# Tuning a minibinder against a bacterial peptidase C45 protein

The target is a bacterial peptidase C45 hydrolase domain-containing protein.

Target sequence: MSAIGFIEISGSPFDAGEALGRFGALAVHRHLVQSAAWRDVMQWRGTPLVAALSAHTQQRFPRIWAELQGLANGLEVPFDDVFLWNCRGDLWAASPDGCTTVQLPSVDGKRISHNEDGDPGFAGHCAIAACRIDGSPGFAAFVYPGSLPGHTFAVTDAGLAVTVNNLRVRQTEAGVPRMVLTRALLDARDLDAAVAVVRDNPRAGGFHLTLAHQASAPLLSVEYSAHGCSVQEITQPSLHANHAIHPPMRGFAQLVTDSSRSRQARGDRMLRDASEAGHAPEPLAILADTHDSSLPIYRADPADPDDENTLATADIVIRASHIEWDVYEQPGTPPRYRLINGHKPTHEAPQAGEQGRRERA

Starting binder: NEIKEAMRKILQAMRELQEARWEGRREIKRAARAGDGAGQEEKEQKQKQLDQQFQQLMQQLHQLQQQLQQQQ

Here is the predicted structure of the unmutated complex.
């Protein structure tokens, strides 16, 4: 069982990056820099593509550039290599990491449930980072060693919930790196501002986003790449794996792994079966599913064909008053952490209904 | 600019080749798990060829970058 850590980070953008770098340094030096993925990415040093990605980041997101400088300092890895690693999904389509997200609309209590699938070598080396960065809303996000926060799952004190799923769309450009855009997403004050981050900036690599905000009715599914940006409201229980499925995005060439295809099909089937039976969907049961032993939704095989294991599961409920969410090492077991927006709750007198919070979920 | 267009084409070829290299490593892993020694060896030889092609493209890109700098 891999333990998910919890770290608290504050200060300037550089200070926050540096603390995150110190957190990740052991795993980066012991595992990441020796991996095939790292070597492949580092072969792109000095290309005009990387120079352009760098220029867009500095020009448009100088505060995130400072976070990256701090990150490199805390990791004790050259800045150019850390920046390039954070561009790993902007260089070519076959980028690492997988995800499965269940999206449940509601009048109040919209729910987003998400598996984060990553390198098995990071098991026990990831954390929830609760961040208070000067000039930004507070947030809590799942973090990988060596990466900016924002490309996984997060909830902000501005009332935003976001989950991010890898897309492997082959049309890329030298825009703003996708992980810079998802870090910038955590600074958005409302749902329109969040959408504008990916709609109104030049895009390089692509992601799928599930977005919800306390003050807004819609639950949004967003698919974007360099050449397209599709924003759709989720009006019925839905599932998203690691390939584009929105009609406006179907015309773009993409790499679809057997795992992404299988997880999408299985999750869609489970949602349909629940609807036909008149049963409420059970997102954590979907995220725990291993019906297909070779291509399961819950990925725990150390020899996984894509080198991806489920490292964390988030279950996020968005209400007008607050966002309550749980982080699991494995769905179906007690959660490792329970959070309200970007904070662990302090021990306080119970509110009405608070005692049944977990039992009602 | 003709040099910039050639560089763009090389970058695109590099992306396509990198995807092939990524898939090739997965095929090697599958063959090894299946105990297919002949299949594994065949895929490893193909991987070497892909790696060599990628290095050739990188060399061409660097040469074009130098030419572009001389024109500026």

All structures and binding outcomes here are computed predictions, not experimental measurements.

## Trial 1: Leu11Ala/Glu19Arg/Arg21Leu/Lys29Asp

In the starting binder, our first reference, Leu11 grazes target Trp44, Arg21 hydrogen-bonds to target Gln43, and Glu19 and Lys29 form salt bridges with target Arg170 and Asp307. Is this variant predicted to bind more strongly?

Result: No, far more weakly. Both bridges and the hydrogen bond vanish, and Arg19 sits near the likewise positive target Arg170. The charge reversals are plausible causes, though neither is tested alone.

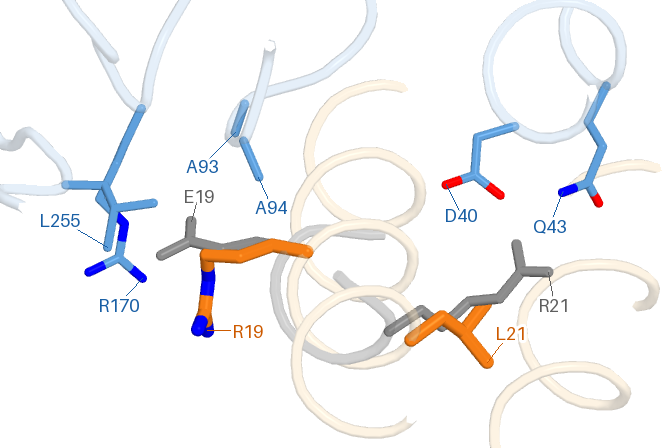
Glu19Arg/Arg21Leu near target Arg170, Asp40 and Gln43, with old side chains gray, new ones orange and target residues blue. Each close-up shows one of several predicted models, with close polar atoms joined by dashes; the text counts only contacts that most of the models share.

## Trial 2: Glu19Asp/Trp22Tyr

Binder Glu19 pairs with target Arg170, while Trp22 rests against target Ala94 and Leu255. Do these mutations strengthen the modelled hold?

Result: No, it stays roughly where it was, and the reference stands. Asp19 keeps the bridge and adds hydrogen bonds to the target backbone at Ala93 and Ala94, while Tyr22 preserves the packing. Conserving the acid and an aromatic ring probably explains the tolerance.

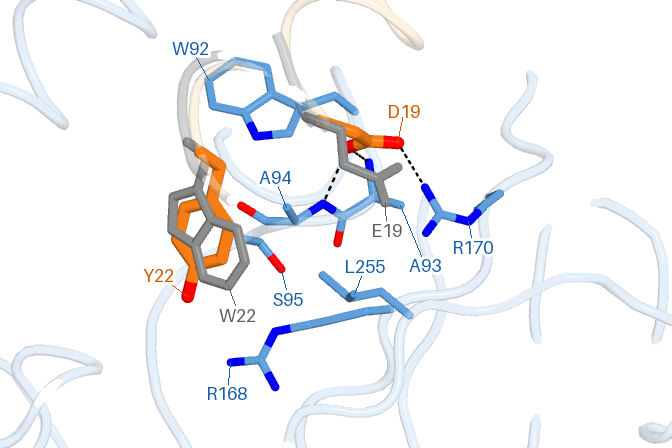
Glu19Asp/Trp22Tyr beside target Ala93, Ala94, Arg170 and Leu255.

## Trial 3: Arg25Asn/Arg33Trp

Binder Arg25 forms a salt bridge with target Asp40, and Arg33 hydrogen-bonds to target Ala303's backbone. Should we consider this variant a downgrade?

Result: Yes, a predicted downgrade. Asn25 offers target Asp40 only a neutral hydrogen bond, and Trp33 touches target Ala303 without bonding to it. Either change could account for the decline.

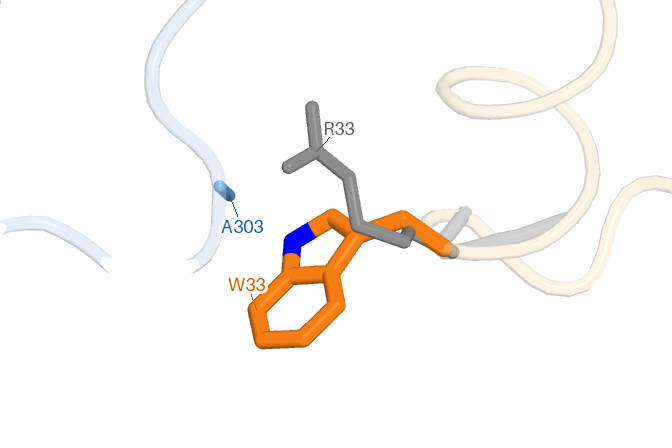
Arg33Trp beside target Ala303, with the old binder overlaid on the new pose.

## Trial 4: Arg15Phe/Phe54Leu

Binder Arg15 lies against target Leu91 and Trp92, hydrogen-bonding to the former's backbone and to target Thr172. Binder Phe54 contacts target Gln43 and Trp44. Is the variant a stronger binder?

Result: No, it is predicted to be weaker. Phe15 nestles against the target's loops but cannot make arginine's hydrogen bonds, and Leu54 loses target Trp44. The added packing apparently fails to compensate.

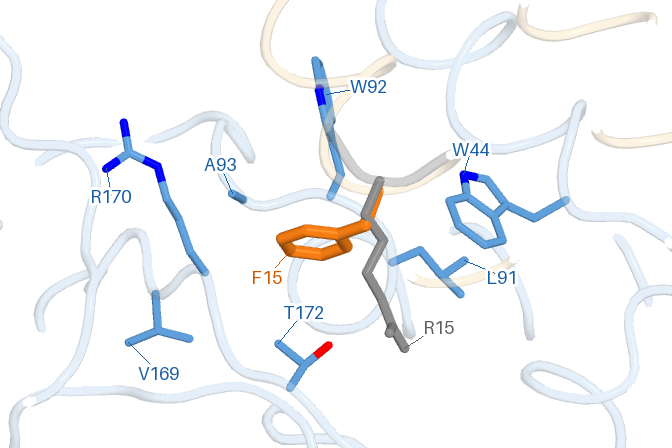
Arg15Phe among target Leu91, Trp92, Arg170 and Thr172.

## Trial 5: Arg15Ile/Gln18Leu/Arg21His/Trp22Val

Binder Arg15, Gln18 and Arg21 supply hydrogen bonds to target Leu91, Thr172, Asp40 and Gln43, while Trp22 covers target Ala94 and Leu255. Do these mutations tighten the grip?

Result: No, predicted binding gets far weaker. Ile15 and Leu18 reach target Trp44, but those hydrogen bonds disappear and Val22 makes only glancing contact. Lost polar bonds and lost bulk may both contribute.

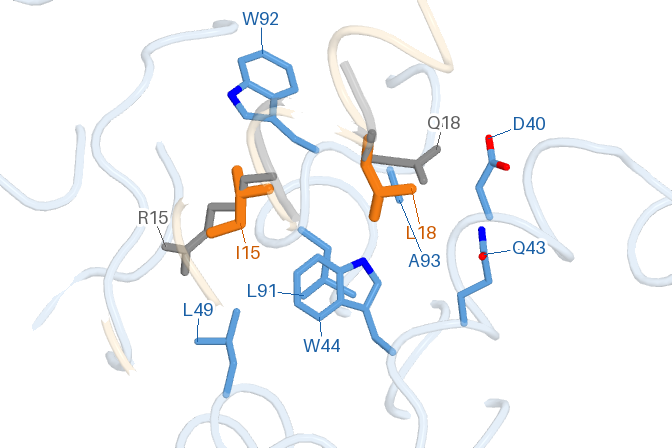
Arg15Ile/Gln18Leu near target Asp40, Trp44, Leu91 and Trp92.

## Trial 6: Leu11Thr/Gln55Asp

Binder Leu11 only brushes target Trp44, Thr47, Pro48 and Leu49. On the second helix, Gln55 hardly reaches target Gln43. Is this pair a step down from the reference?

Result: No, it is a predicted upgrade and becomes the reference. Thr11 settles against target Trp44, and Asp55 hydrogen-bonds to target Gln43. Firming up marginal contacts probably helps, though neither mutation can be credited alone.

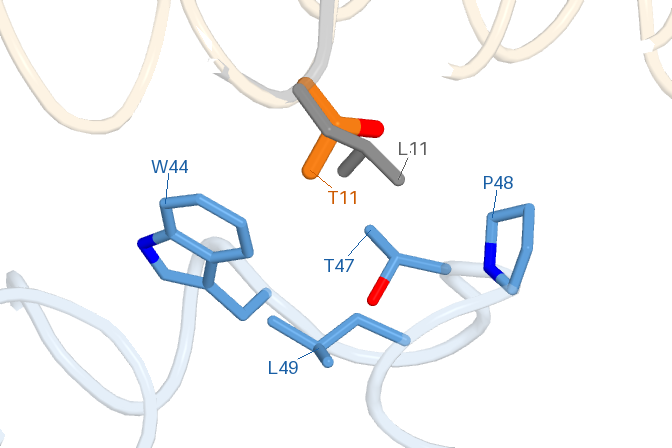
Leu11Thr beside target Trp44, Thr47, Pro48 and Leu49.

## Trial 7: Arg15Tyr/Glu19Ser

Binder Arg15 bonds to target Leu91 and Thr172, and Glu19 pairs with target Arg170. Should we expect a stronger binder?

Result: No, the prediction is weaker binding. Tyr15 packs broadly and hydrogen-bonds to target Val169's backbone, while Ser19 touches target Trp92. These contacts seem a poor exchange for arginine's bonds and the salt bridge.

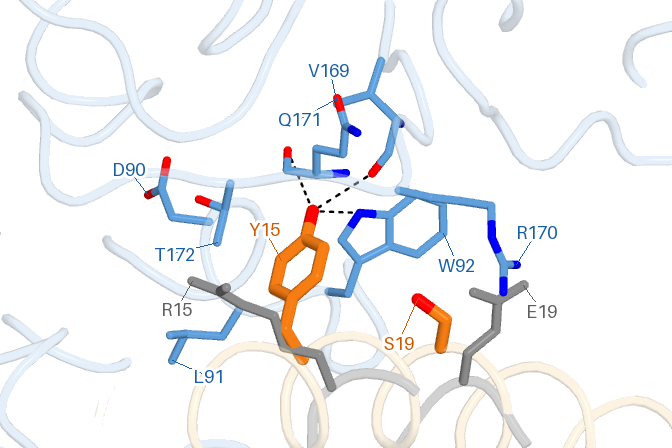
Arg15Tyr/Glu19Ser among target Leu91, Trp92, Val169, Arg170 and Thr172.

## Trial 8: Met14Phe/Arg26Met/Phe54Val/Gln65Phe

Binder Met14 and Phe54 touch target Trp44, Arg26 pairs with target Asp306, and Gln65 bonds to target Gly46's backbone. Does this set strengthen binding?

Result: No, modelled binding weakens greatly. Phe14, Met26 and Phe65 still meet the target, but the bridge and backbone bond are gone, and Val54 has no stable contact. Binder Leu61 also loses target Thr47 and Pro48, suggesting a poorly seated second helix.

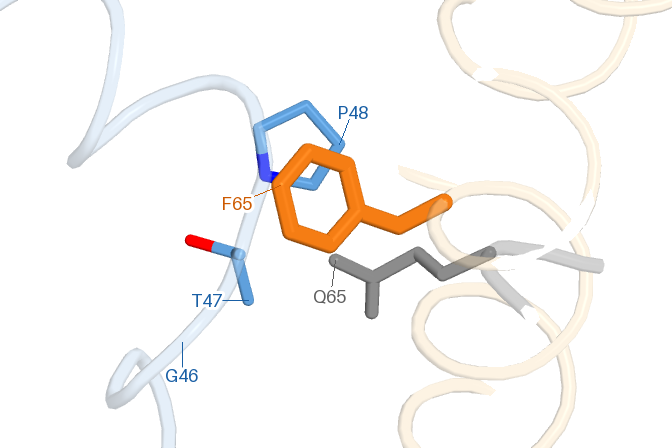
Gln65Phe beside target Gly46, Thr47 and Pro48.

## Trial 9: Gln18Asn/Arg21Lys/Arg25Asn/Gln65Arg

Binder Gln18, Arg21 and Arg25 all engage target Asp40, while Gln65 meets target Gly46 and Pro48. Does this variant count as a downgrade?

Result: No, it is essentially a lateral move in predicted binding and is not kept. Lys21 and Arg65 retain their predecessors' polar bonds, and Asn18 hydrogen-bonds to target Trp44. Asn25 gives up the salt bridge, which may therefore be dispensable in this setting.

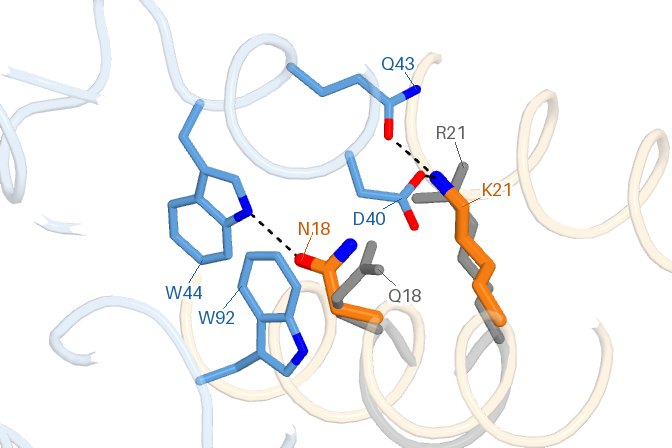
Gln18Asn/Arg21Lys near target Asp40, Gln43, Trp44 and Trp92.

## Trial 10: Thr11Met/Arg21Gln/Gln40Val/Asp51Gln

Binder Thr11 touches target Trp44, and Arg21 bonds to target Asp40 and Gln43. Binder Gln40 and Asp51 make no lasting target contact. Is this variant a stronger binder?

Result: Yes, it is predicted to be stronger and becomes the reference. Met11 spans target Trp44, Pro48 and Leu49, and Gln51 hydrogen-bonds to target Gln43. Binder Gln21 and Val40 have no regular target partner. Flexible methionine plausibly fills the hydrophobic patch better, but its contribution is not isolated.

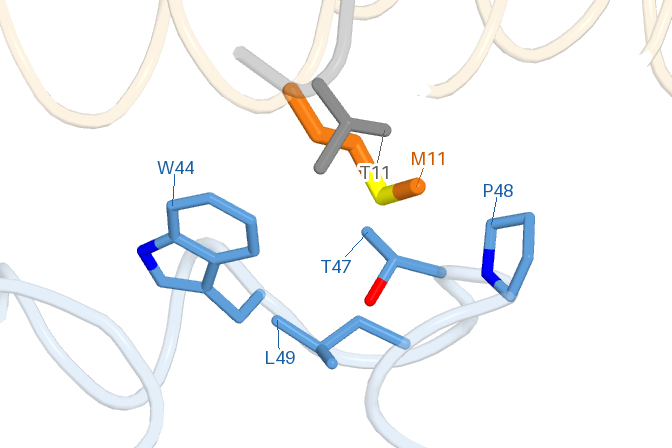
Thr11Met beside target Trp44, Pro48 and Leu49.

## Trial 11: Gln59Ala/Gln65Met

Binder Gln59 has no persistent target contact, while Gln65 bonds to target Gly46's backbone and leans on target Pro48. Do these mutations strengthen the hold?

Result: No, computed binding stays about level, and the reference remains. Ala59 stays uninvolved, and Met65 keeps only the proline contact, suggesting that the backbone bond is not essential.

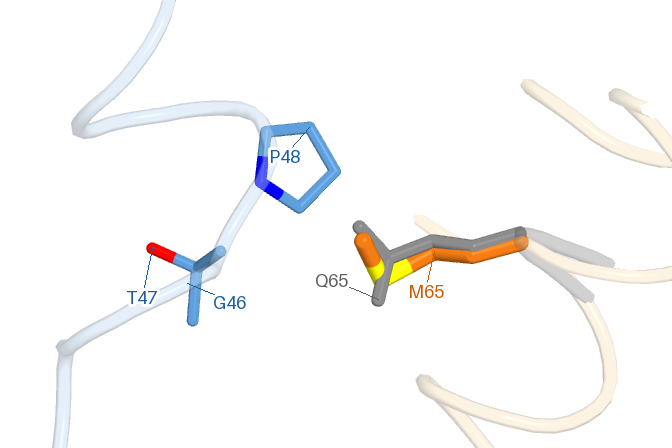
Gln65Met near target Gly46, Thr47 and Pro48.

## Trial 12: Leu17Val/Arg26Lys

Binder Leu17 lacks a stable target partner. Arg26 pairs with target Asp306 and bonds to target Pro305's backbone. Is this variant a step backward?

Result: No, it is a predicted sideways move and is set aside. Val17 adds no contact, and Lys26 keeps the salt bridge without the backbone bond. Positive charge is probably what matters there.

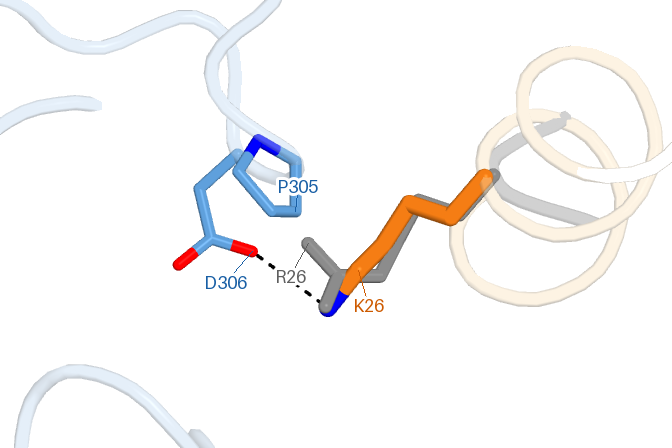
Arg26Lys beside target Pro305 and Asp306.

## Trial 13: Glu19Asp/Phe54Glu

Binder Glu19 pairs with target Arg170, and Phe54 lies against target Gln43. Does this variant bind more tightly?

Result: No, it is predicted to be far weaker. Asp19 keeps the bridge, but Glu54 scarcely reaches target Gln43, and binder Gln51, Met58 and Leu61 lose contacts. Since Glu19Asp is tolerated in trial 2, replacing the hydrophobic ring with a charge is the likelier cause.

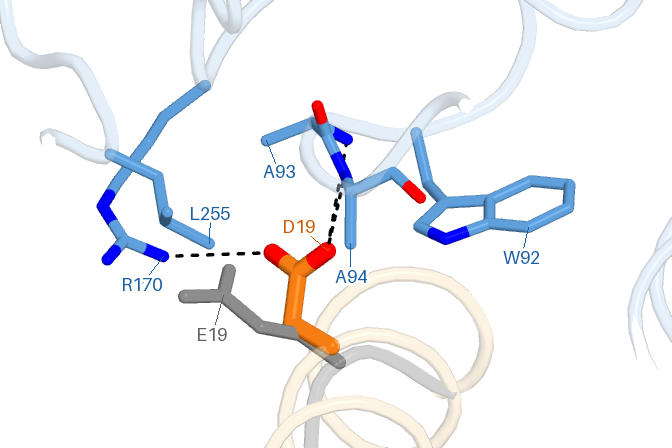
Glu19Asp among target Ala93, Ala94 and Arg170.

## Trial 14: Met14Val/Lys29Tyr/Arg30Leu/Phe54Tyr

Binder Met14 and Phe54 touch target Trp44 and Gln43, respectively. Lys29 bonds to target Asp304 and Asp307, while binder Arg30 has no consistent target contact. Does this set strengthen binding?

Result: No, predicted binding gets much weaker. The binder cannot be placed reliably on the target, so contacts cannot explain the decline.

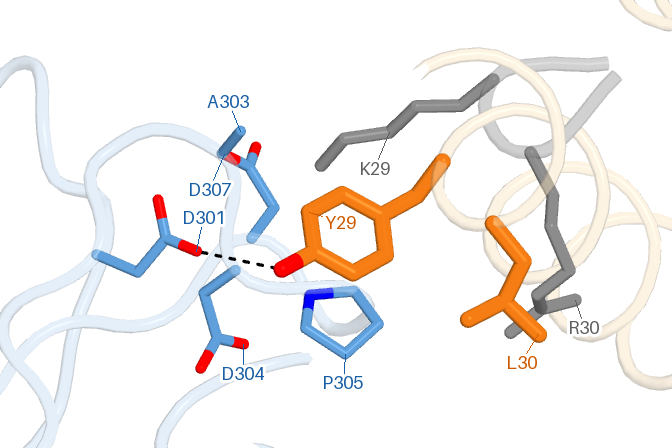
Lys29Tyr/Arg30Leu with target Asp304, Pro305 and Asp307.

## The final design

The best predicted binder is the trial 10 variant, carrying Leu11Met/Arg21Gln/Gln40Val/Asp51Gln/Gln55Asp relative to the start. Its interface is confidently modelled.

Final sequence: NEIKEAMRKIMQAMRELQEAQWEGRREIKRAARAGDGAGVEEKEQKQKQLQQQFDQLMQQLHQLQQQLQQQQ

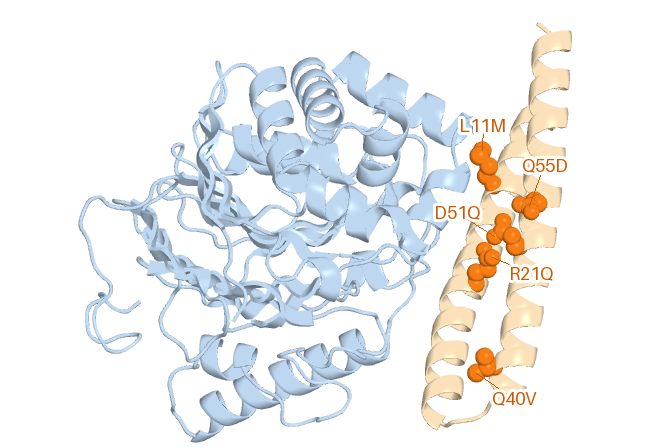
The final complex, with the target pale blue, the binder pale orange and side chains that differ from the start as orange spheres.

## What this target wants

On the binder's first helix, the predictions favor methionines at 7, 11 and 14 against the hydrophobic patch around target Trp44 and Pro48. Arg15 and Gln18 combine packing with hydrogen bonding near target Trp92, and an aromatic ring at 22 covers target Ala94 and Leu255. Complementary charges are favored too: an acid at 19 for target Arg170, and bases at 26 and 29 for target Asp306 and Asp307.

On the second helix, they favor Phe54 and a hydrogen-bonding neighbor such as Gln51 beside target Gln43, with Leu61 against target Thr47 and Pro48. Binder positions 21 and 65 appear more forgiving.

Although the mutations come in groups, the predictions argue against reversing the charges at 19 and 29, replacing Arg15 with a hydrophobic or aromatic residue, and making position 54 smaller or acidic.